# Interface edits in a minibinder for a diphthamide synthase domain-containing protein

The binder covers a mixed surface on its target, a bacterial diphthamide synthase domain-containing protein. Helices present exposed tryptophan and tyrosine rings, while the neighbouring strands and loops carry both basic and acidic side chains. All structures and binding outcomes described here are computed, not measured.

Target sequence: MENINFFCSWSGGKDSCLSLYRAIKDGGIPKLLFTVFRGDGERSRSHGLDRSIIEAQSKSLGIPFEIRTADWGKYEGIFLDFLKEISIDGIQAGVFGDIDLQSHRDWVEAVCKKANVKPYLPLWKEQRESLVKEFVDLGFESVIVAVKSEIMGKEYLGRIIDHDLIKELKEKNIDPSGEGGEFHTVVIDGPIFDHKVELDFKEKIEVDKYCFLDVALK

Starting binder, 66 residues: NRRREAVKRAVDIFFDSGDYHAIDRLLKDNGFSSAEIYFIIEALEDYRAAGFTREETKELLEEIVQ

Predicted structure:
């Protein structure tokens, strides 16, 4: 990616963050973080929080962000419009954190081709456990903000992923990558962050088979 | 109808195991495009992160997916 201007498809979690990091180390120039929220997320209590966390990550990374909202049937059109706009601004590459779901890769490649944007999938077909170990070894910190209650207890909420946690999860036969939905993370610090994103931990909320840590910016 | 039932099964797989490959295979077998599958998986993650229950997720996706 030497001297290639790119946007990063951004979830705020460890995979999008590691893919961003690898693209930068491969010589890419990060111009934009891009997130799509669904249009019927008005019922979601977390959409406002997700935006504020993305803003804080953007500030610490020194990379602007853009959020768009898409309803069913409109997603591809919204994404194509975005790709055409950024192409005019000299951003002709996209970085995606997809690891092993072929239909997602196929779609990303097809839609990027329509807009003359080159897709990069730096993590594609890499081992899930190896990726989480690399993330920790590089010095990234991410907070567990959701756990599947049948697999992991509420005590894991708010913990930072480190080698001890990876070892502990493996001993319990839990995928330490969380790629099966066992847990979700928010990245708060690491080698490309200017400063730690400070979170205030609030209530733990249980819904169905999932438990969430309500977080806010400090 | 067939697609709606597949989506409801996909919701169950998501909340029970989180096996994205099983969801992908199920949806492909029931005529969903790659774009539709991408949207459904993103929606599942968004709804769960937002605190929607399994049944609320089924209702929302069933009405959206045609």
């Amino acid at each position: 990616m030497e001297n290639i201007n790119f946007f990063c498809s951004w979830s705020g979690g460890k995979d999008s963050c590691l893919s961003l990091y690898r693209a930068i180390k491969d010589g890419g120039i990060p111009k934009l973080l891009f997130t799509v929220f669904r249009g019927d997320g008005e019922r979601s209590r977390s959409h406002g929080l997700d935006r504020s966390i993305i803003e804080a990550q953007s500030k610490s990374l020194g990379i602007p962000f853009e959020i768009r909202t898409a309803d069913w049937g409109k997603y591809e059109g919204i994404f194509l419009d975005f790709l055409k706009e950024i192409s005019i601004d000299g951003i002709q590459a996209g970085v995606f954190g997809d690891i092993d779901l072929q239909s997602h890769r196929d779609w990303v490649e097809a839609v990027c081709k329509k807009a003359n944007v080159k897709p990069y999938l730096p993590l594609w077909k890499e081992q899930r456990e190896s990726l989480v170990k690399e993330f920790v070894d590089l010095g990234f910190e991410s907070v567990i903000v959701a756990v599947k209650s049948e697999i992991m207890g509420k005590e894991y909420l708010g913990r930072i992923i480190d080698h001890d946690l990876i070892k502990e999860l493996k001993e319990k036969n839990i995928d330490p990558s969380g790629e099966g939905g066992e847990f979700h993370t928010v990245v708060i610090d690491g080698p490309i962050f200017d400063h730690k994103v400070e979170l205030d931990f609030k209530e733990k909320i249980e819904v169905d088979k999932y438990c969430f840590l309500d977080v806010a910016l400090k | 109808n067939r697609r709606r039932e597949a989506v409801k099964r996909a919701v169950d797989i998501f909340f029970d195991s989180g096996d994205y490959h099983a969801i992908d295979r199920l949806l492909k077998d029931n005529g969903f495009s790659s774009a539709e599958i991408y949207f459904i998986i993103e929606a599942l993650e968004d709804y769960r992160a937002a605190g929607f229950t399994r049944e609320e997720t089924k209702e929302l996706l069933e009405e959206i997916v045609q």

In the starting complex, binder helix 3 supplies much of the interface, touching target Trp107, Trp72, Arg38 and Tyr210. Helix 2 meets the target around Leu101, and helices 1 and 4 add flanking contacts. Each variant is built on, and compared with, the baseline, meaning the best design so far.

## Helices 3 and 4 at the target's tryptophans

Changing binder Ser34 to Asn produces tighter predicted binding than the starting design. Serine at this helix 3 position rests against target Trp107, and the longer asparagine keeps that contact while also reaching target Ser103. Spanning both residues probably seats the helix better. Elsewhere, binder Phe15 gains contact with target Tyr210. Asn34 is carried forward.

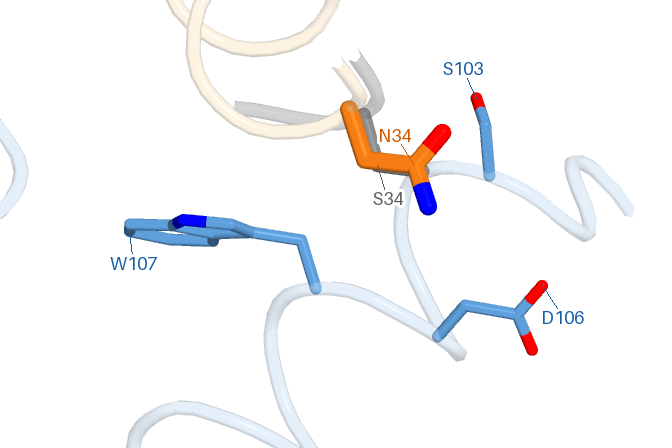
Binder Ser34 to Asn beside target Ser103, Asp106 and Trp107, with the old side chain in gray, the new one in orange and target residues in blue. Dashes in these pictures mark polar contacts in a single prediction; the discussion ignores those that don't recur across predictions.

Following the binder edits Phe39 to Asp, Ile41 to Ala and Phe52 to Leu, computed affinity decreases. Asp39 forms a salt bridge with target Arg38 but gives up the ring's packing against target Asp71 and Tyr75. Ala41 hardly reaches target His104, and Leu52, in the loop after helix 3, leaves target Arg43 and Arg45. The lost packing seems to outweigh the new charge pair, although no edit can be singled out.

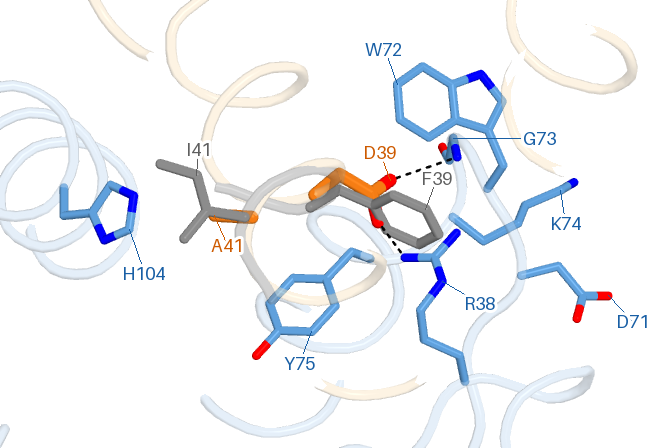
Binder Phe39 to Asp and Ile41 to Ala, with target Arg38, Trp72, Tyr75 and His104.

In the modelled complex, the variant with binder Ile64 to Glu binds more favorably than the baseline. The helix 4 isoleucine lies against target Asp40 and Trp72, whereas glutamate forms a salt bridge with target Arg38. A carboxylate plausibly suits this charged neighbourhood better, even though some contacts elsewhere lapse. Glu64 joins the baseline.

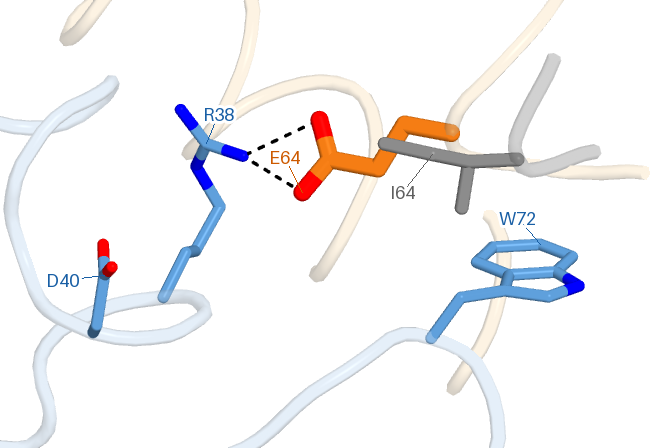
Binder Ile64 to Glu, with target Arg38, Asp40 and Trp72.

## The target's basic residues Lys148 and Arg38

The variant with binder Ser17 to Leu shows reduced predicted binding. This helix 1 serine only grazes target Lys148 and Gly180. Leucine hydrogen-bonds to Lys148 through its backbone, which makes no use of the larger hydrophobic side chain. Binder Asp46 also loses its salt bridge to target Arg38, which may contribute to the decline.

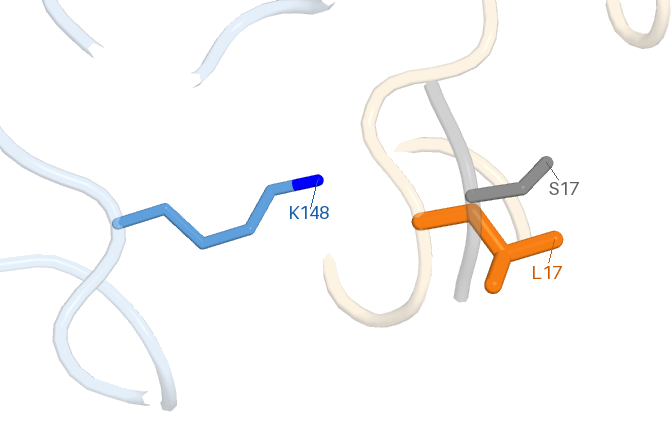
Binder Ser17 to Leu, with target Lys148.

With binder Ala50 changed to Glu, the design is expected to bind less well. Alanine, late in helix 3, sits at the fringe of target Arg43 and Arg45, and glutamate adds a salt bridge to target Arg38. The contacts do not explain the loss. One possibility is that Arg38, already paired with binder Asp46 and Glu64, gains little from another acid.

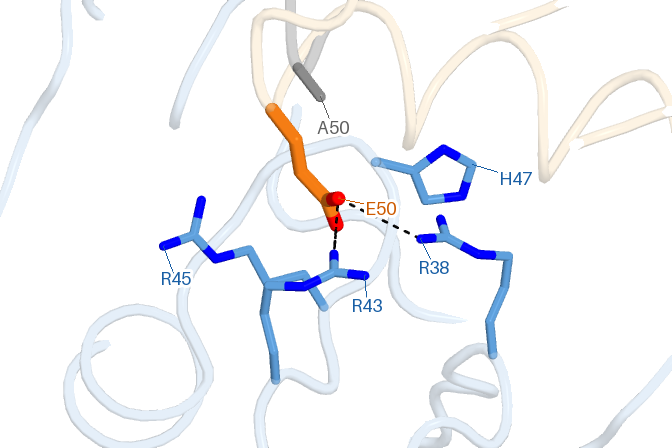
Binder Ala50 to Glu, with target Arg38, Arg43, Arg45 and His47.

Combining binder Glu36 to Gln, Ala43 to Ser and Asp46 to Glu weakens predicted affinity. Position 36 stays against target Trp72, and position 43 against target Arg38. At position 46, the salt bridge to Arg38 and the contact with target Ser44 give way to a hydrogen bond with the Arg38 backbone. Either that exchange or the more polar serine in a packed site could be responsible.

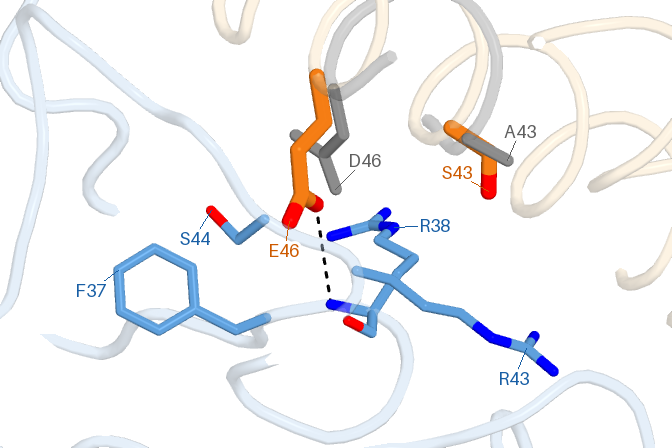
Binder Asp46 to Glu and Ala43 to Ser, with target Phe37, Arg38, Arg43 and Ser44.

## Along helix 3 and its flanks

Together, binder Phe15 to Gln, Tyr38 to Met and Leu60 to Asp produce looser modelled binding. Methionine keeps the tyrosine's contacts with target His104 and Trp107 but loses target Tyr75. Asp60 replaces packing against target Arg43 with a salt bridge, yet lies near the like-charged target Asp40. Gln15 shifts from target Asp208 to Lys148 and Tyr210. Reduced aromatic packing and charge repulsion are both plausible costs.

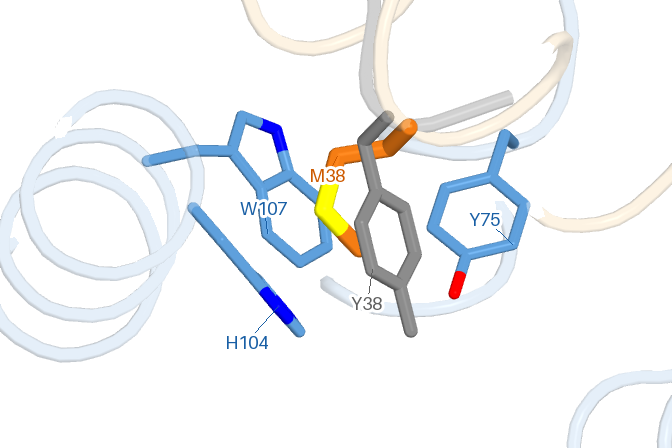
Binder Tyr38 to Met, with target Tyr75, His104 and Trp107.

After the binder edits Ile37 to Gln, Gly51 to Asn and Val65 to Ile, predicted affinity falls sharply. Gln37 gains a hydrogen bond to target Ser103, Asn51 engages target Arg43 and Phe212, and position 65 remains on target Trp72, so the contacts do not account for the drop. Glycine can adopt backbone angles that strain most other residues, and the binder loop may depend on it, but this variant does not isolate that effect.

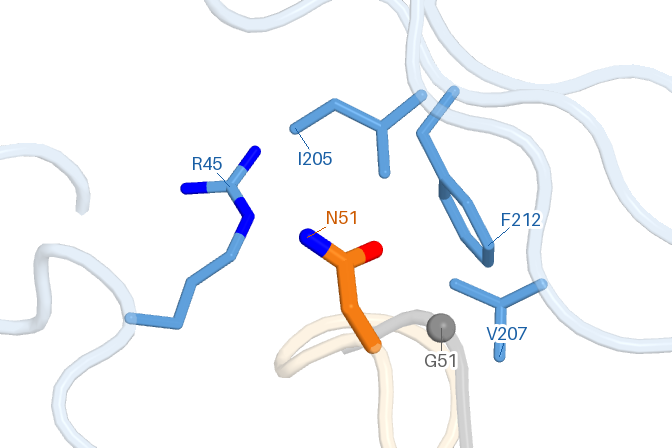
Binder Gly51 to Asn, with target Arg45, Ile205, Val207 and Phe212.

The variant carrying binder Glu36 to Gln, Tyr47 to Trp and Arg48 to Ala is computed to bind less favorably than the baseline. Alanine retains contact with target Phe212 but loses the arginine's hydrogen bond to target His184 and its packing against target Tyr210, a likely cost. Trp47 leaves target Arg43 and bonds to the target Arg38 backbone, while Gln36 stays on target Trp72. Binder Glu64 also loses its salt bridge.

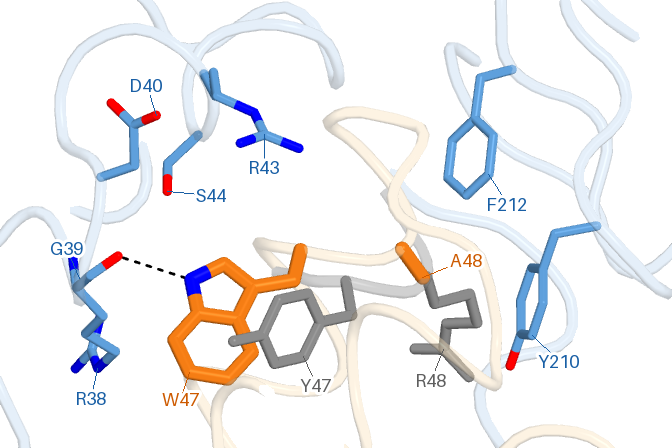
Binder Tyr47 to Trp and Arg48 to Ala, with target Arg38, Arg43, Tyr210 and Phe212.

The variant with binder Ala35 to Phe, Phe39 to Tyr and Ala49 to Glu shows improved predicted binding. Where Ala35 touches only target Trp107, phenylalanine also covers target Tyr75 and Glu76. Tyr39 preserves the ring's packing and adds hydrogen bonds to target Arg38 and the target Trp72 backbone. Glu49 remains peripheral, so fuller coverage of the aromatic patch is the likeliest explanation, though the edits are not separated. All three enter the baseline.

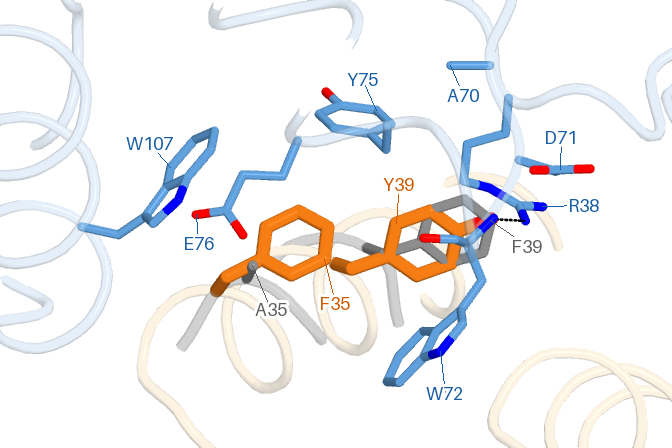
Binder Phe39 to Tyr and Ala35 to Phe, with target Arg38, Trp72, Tyr75, Glu76 and Trp107.

## The target segment from Asp100 to Trp107

With binder Lys28, Asn34 and Val65 each changed to Tyr, the design is expected to bind far worse. In the baseline, Lys28 skims target Ser103, Asn34 lies against target Ser103 and Trp107, and Val65 touches target Trp72. The variant cannot be placed reliably on the target, so crowding by the bulky rings remains a conjecture.

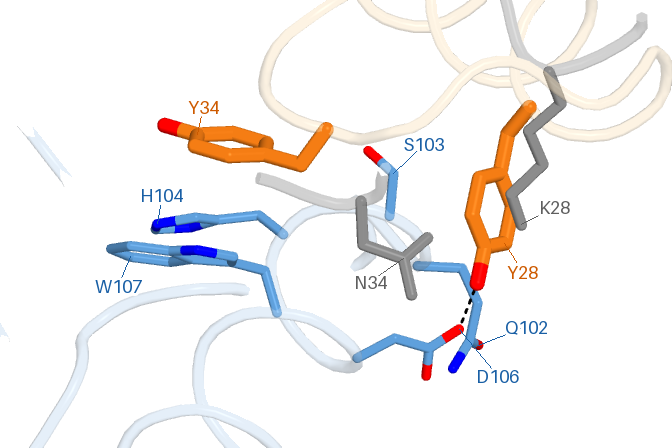
Binder Asn34 to Tyr and Lys28 to Tyr, with target Gln102, Ser103, Asp106 and Trp107.

Introducing binder Asp24 to Glu, Asp46 to Glu and Tyr47 to Trp improves computed affinity. On helix 2, Glu24 keeps the contacts with target Leu101 and Ser103, and its extra methylene brings the backbone of target Gln102 and Ser103 within hydrogen-bonding reach. Glu46 trades its salt bridge with target Arg38 for a bond to that residue's backbone and contact with target Phe37. Trp47 touches Arg38 more lightly than tyrosine does. The latter two edits also occur in weaker variants, which suggests, without proving, that Glu24 drives the gain. All three are retained.

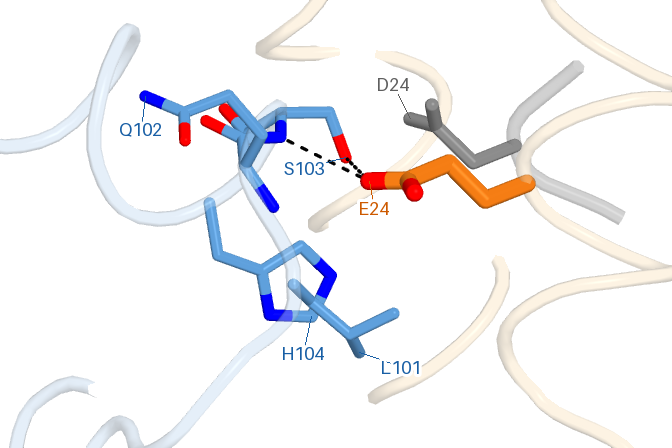
Binder Asp24 to Glu, with target Leu101, Gln102, Ser103 and His104.

The binder edits His21 to Lys, Asn34 to Tyr and Arg48 to Ile produce much looser predicted binding. Lys21 stays against target Asp100 and Leu101, now bonding to the Asp100 backbone. Tyr34 extends to target Asp106 and Ala110, and Ile48 keeps target Tyr210 while removing a positive charge near target Lys148. Little here accounts for so large a loss. Both Tyr34 and the removal of Arg48 recur from earlier weakened variants, making each a suspect.

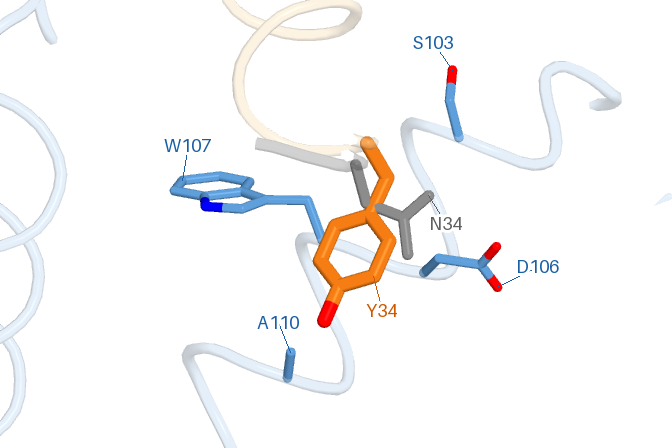
Binder Asn34 to Tyr, with target Ser103, Asp106, Trp107 and Ala110.

## The binder loop at target Arg43

Following binder Phe52 to Tyr, modelled affinity is roughly maintained. The ring still lies against target Arg43, and tyrosine adds hydrogen bonds to target Asp40 and the backbone of target Arg43 and Ser44. These may only repay the cost of stripping water from the polar groups. The baseline is unchanged.

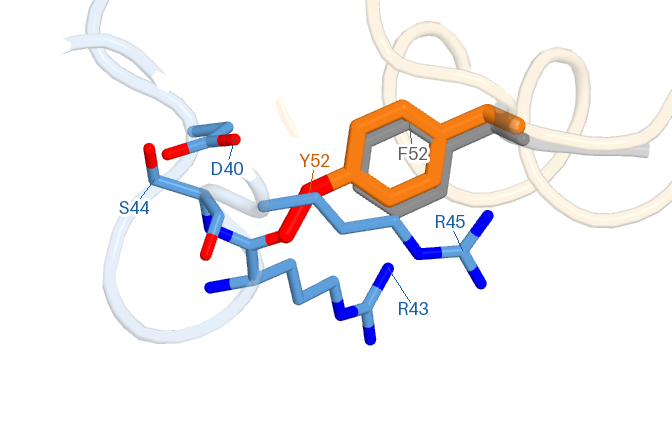
Binder Phe52 to Tyr, with target Asp40, Arg43, Ser44 and Arg45.

In the computed complex, the variant combining binder Tyr20 to Leu, Phe52 to Tyr and Arg54 to Gln binds more favorably. Leu20 keeps contact with target Leu101, Tyr52 bonds to the target Arg43 backbone, and Gln54 preserves a backbone hydrogen bond to target Asp208. Elsewhere, the backbones of binder Phe15 and Asp16 gain bonds to target Lys148, and binder Arg48 bonds to target Tyr210. Since Tyr52 alone is neutral, the gain probably involves the other edits, perhaps through less positive charge near the target's lysines. All three are carried forward.

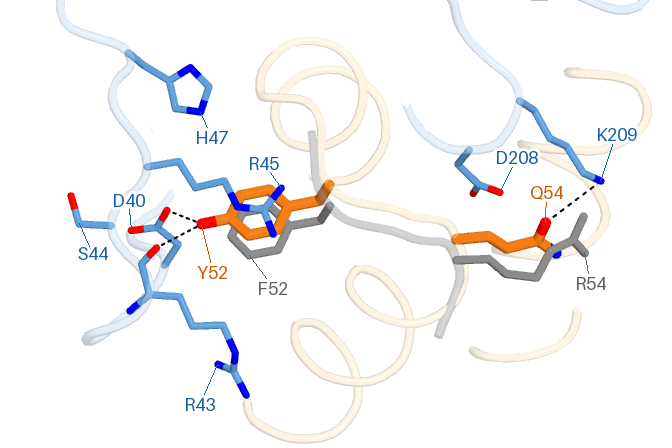
Binder Phe52 to Tyr and Arg54 to Gln, with target Asp40, Arg43, Asp208 and Lys209.

## Contacts around target Leu101, His104 and Trp72

The variant with binder His21 to Ser shows essentially unchanged predicted binding. Histidine hydrogen-bonds to target Asp100 and lies against target Leu101, whereas serine only brushes Leu101. The histidine's contacts therefore appear to bring little net benefit. The baseline keeps His21.

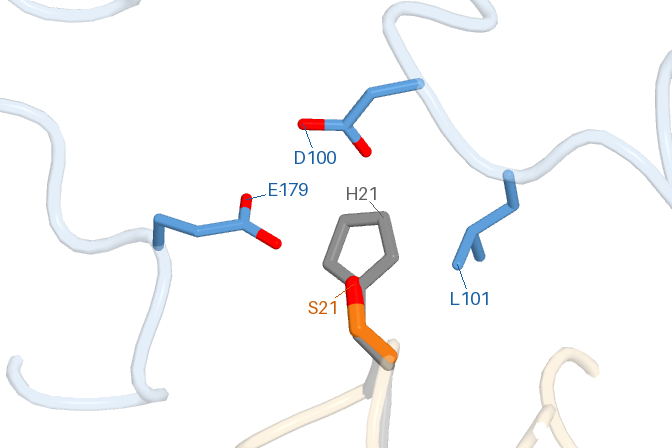
Binder His21 to Ser, with target Asp100, Leu101 and Glu179.

With binder Ile37 to Val, Ile41 to Gln and Glu42 to Arg in place, the design is expected to bind about as well as the baseline. Val37 still meets target Ser103, and Gln41 loses target Leu101 but hydrogen-bonds to target His104. The charge reversal at position 42 moves its salt bridge from target Arg38 to target Asp98. These exchanges may cancel out, and none is adopted.

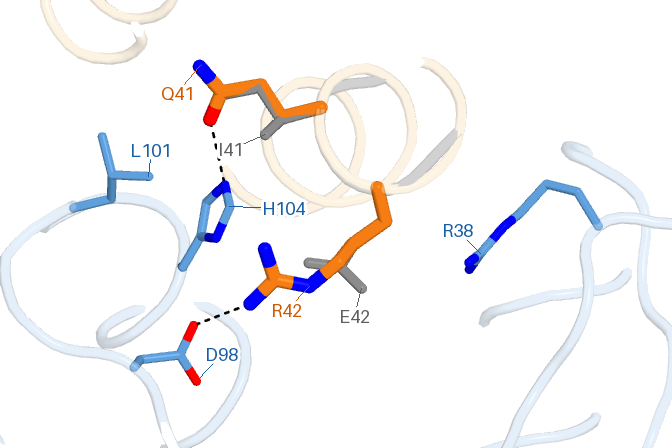
Binder Ile41 to Gln and Glu42 to Arg, with target Arg38, Asp98, Leu101 and His104.

Making the binder edits Glu36 to Phe, Tyr52 to Phe and Leu60 to Ile weakens predicted affinity. Phe36 and Ile60 keep the existing partners, target Trp72 and Arg43 respectively. Phe52 touches target Arg45 but loses the hydrogen bond to the Arg43 backbone. Because Phe and Tyr at position 52 perform alike on an earlier baseline, the cost may lie at position 36 or 60, although the contacts do not show why.

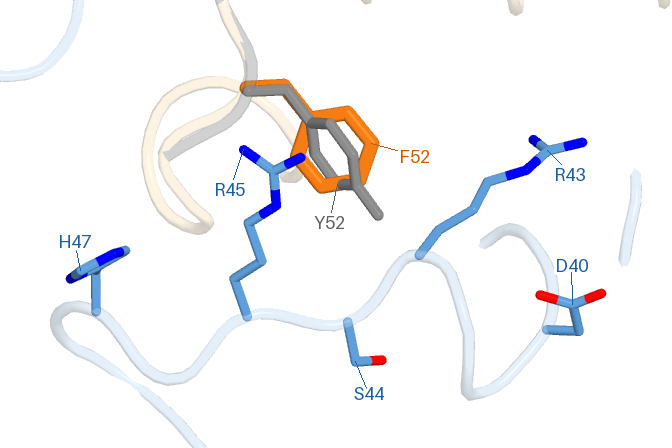
Binder Tyr52 to Phe, with target Asp40, Arg43, Ser44 and Arg45.

## The whole interface

The best design overall is the variant that adds Leu20, Tyr52 and Gln54 to the previously retained Glu24, Asn34, Phe35, Tyr39, Glu46, Trp47, Glu49 and Glu64. It is predicted to bind far better than the starting design, and its interface is modelled with confidence.

Final binder: NRRREAVKRAVDIFFDSGDLHAIERLLKDNGFSNFEIYYIIEALEEWREAGYTQEETKELLEEEVQ

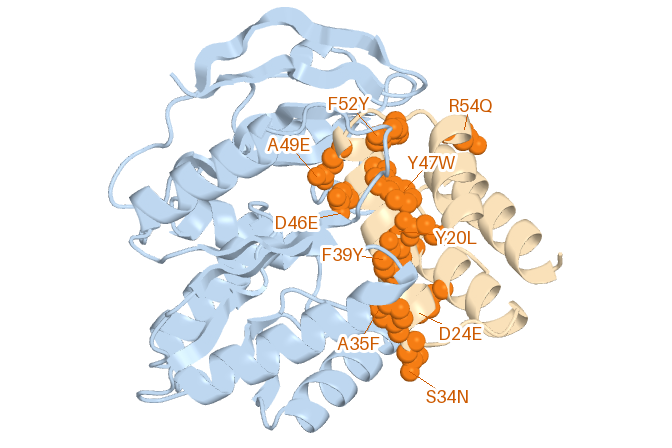
The final complex, with the target in pale blue, the binder in pale orange and side chains that differ from the start as orange spheres.

For this target, the predictions favor aromatic side chains at binder positions 35, 38 and 39, covering target Trp72, Tyr75 and Trp107. Beside them, they favor a compact asparagine at 34 and a glutamate at 24 long enough to reach the backbone of target Gln102 and Ser103. Acids at binder positions 42, 46 and 63 complement target Arg38 and Arg43. Glutamate is also preferred over isoleucine at 64, although in the final complex it engages target Trp72 instead of Arg38. Near target Asp208 and Tyr210, the favored arrangement has arginine at 48 and neutral glutamine at 54. Position 21 tolerates serine, and position 52 accepts either Phe or Tyr.

The predictions disfavor leucine at binder position 17 and glutamate at 50. With less certainty, because the edits come in groups, they also disfavor tyrosine at 34, removing the rings at 38, 39 or 52, and replacing Arg48 or Gly51. An added salt bridge or hydrogen bond is no guarantee of better predicted binding, and the favored designs make such bonds while keeping the aromatic packing intact.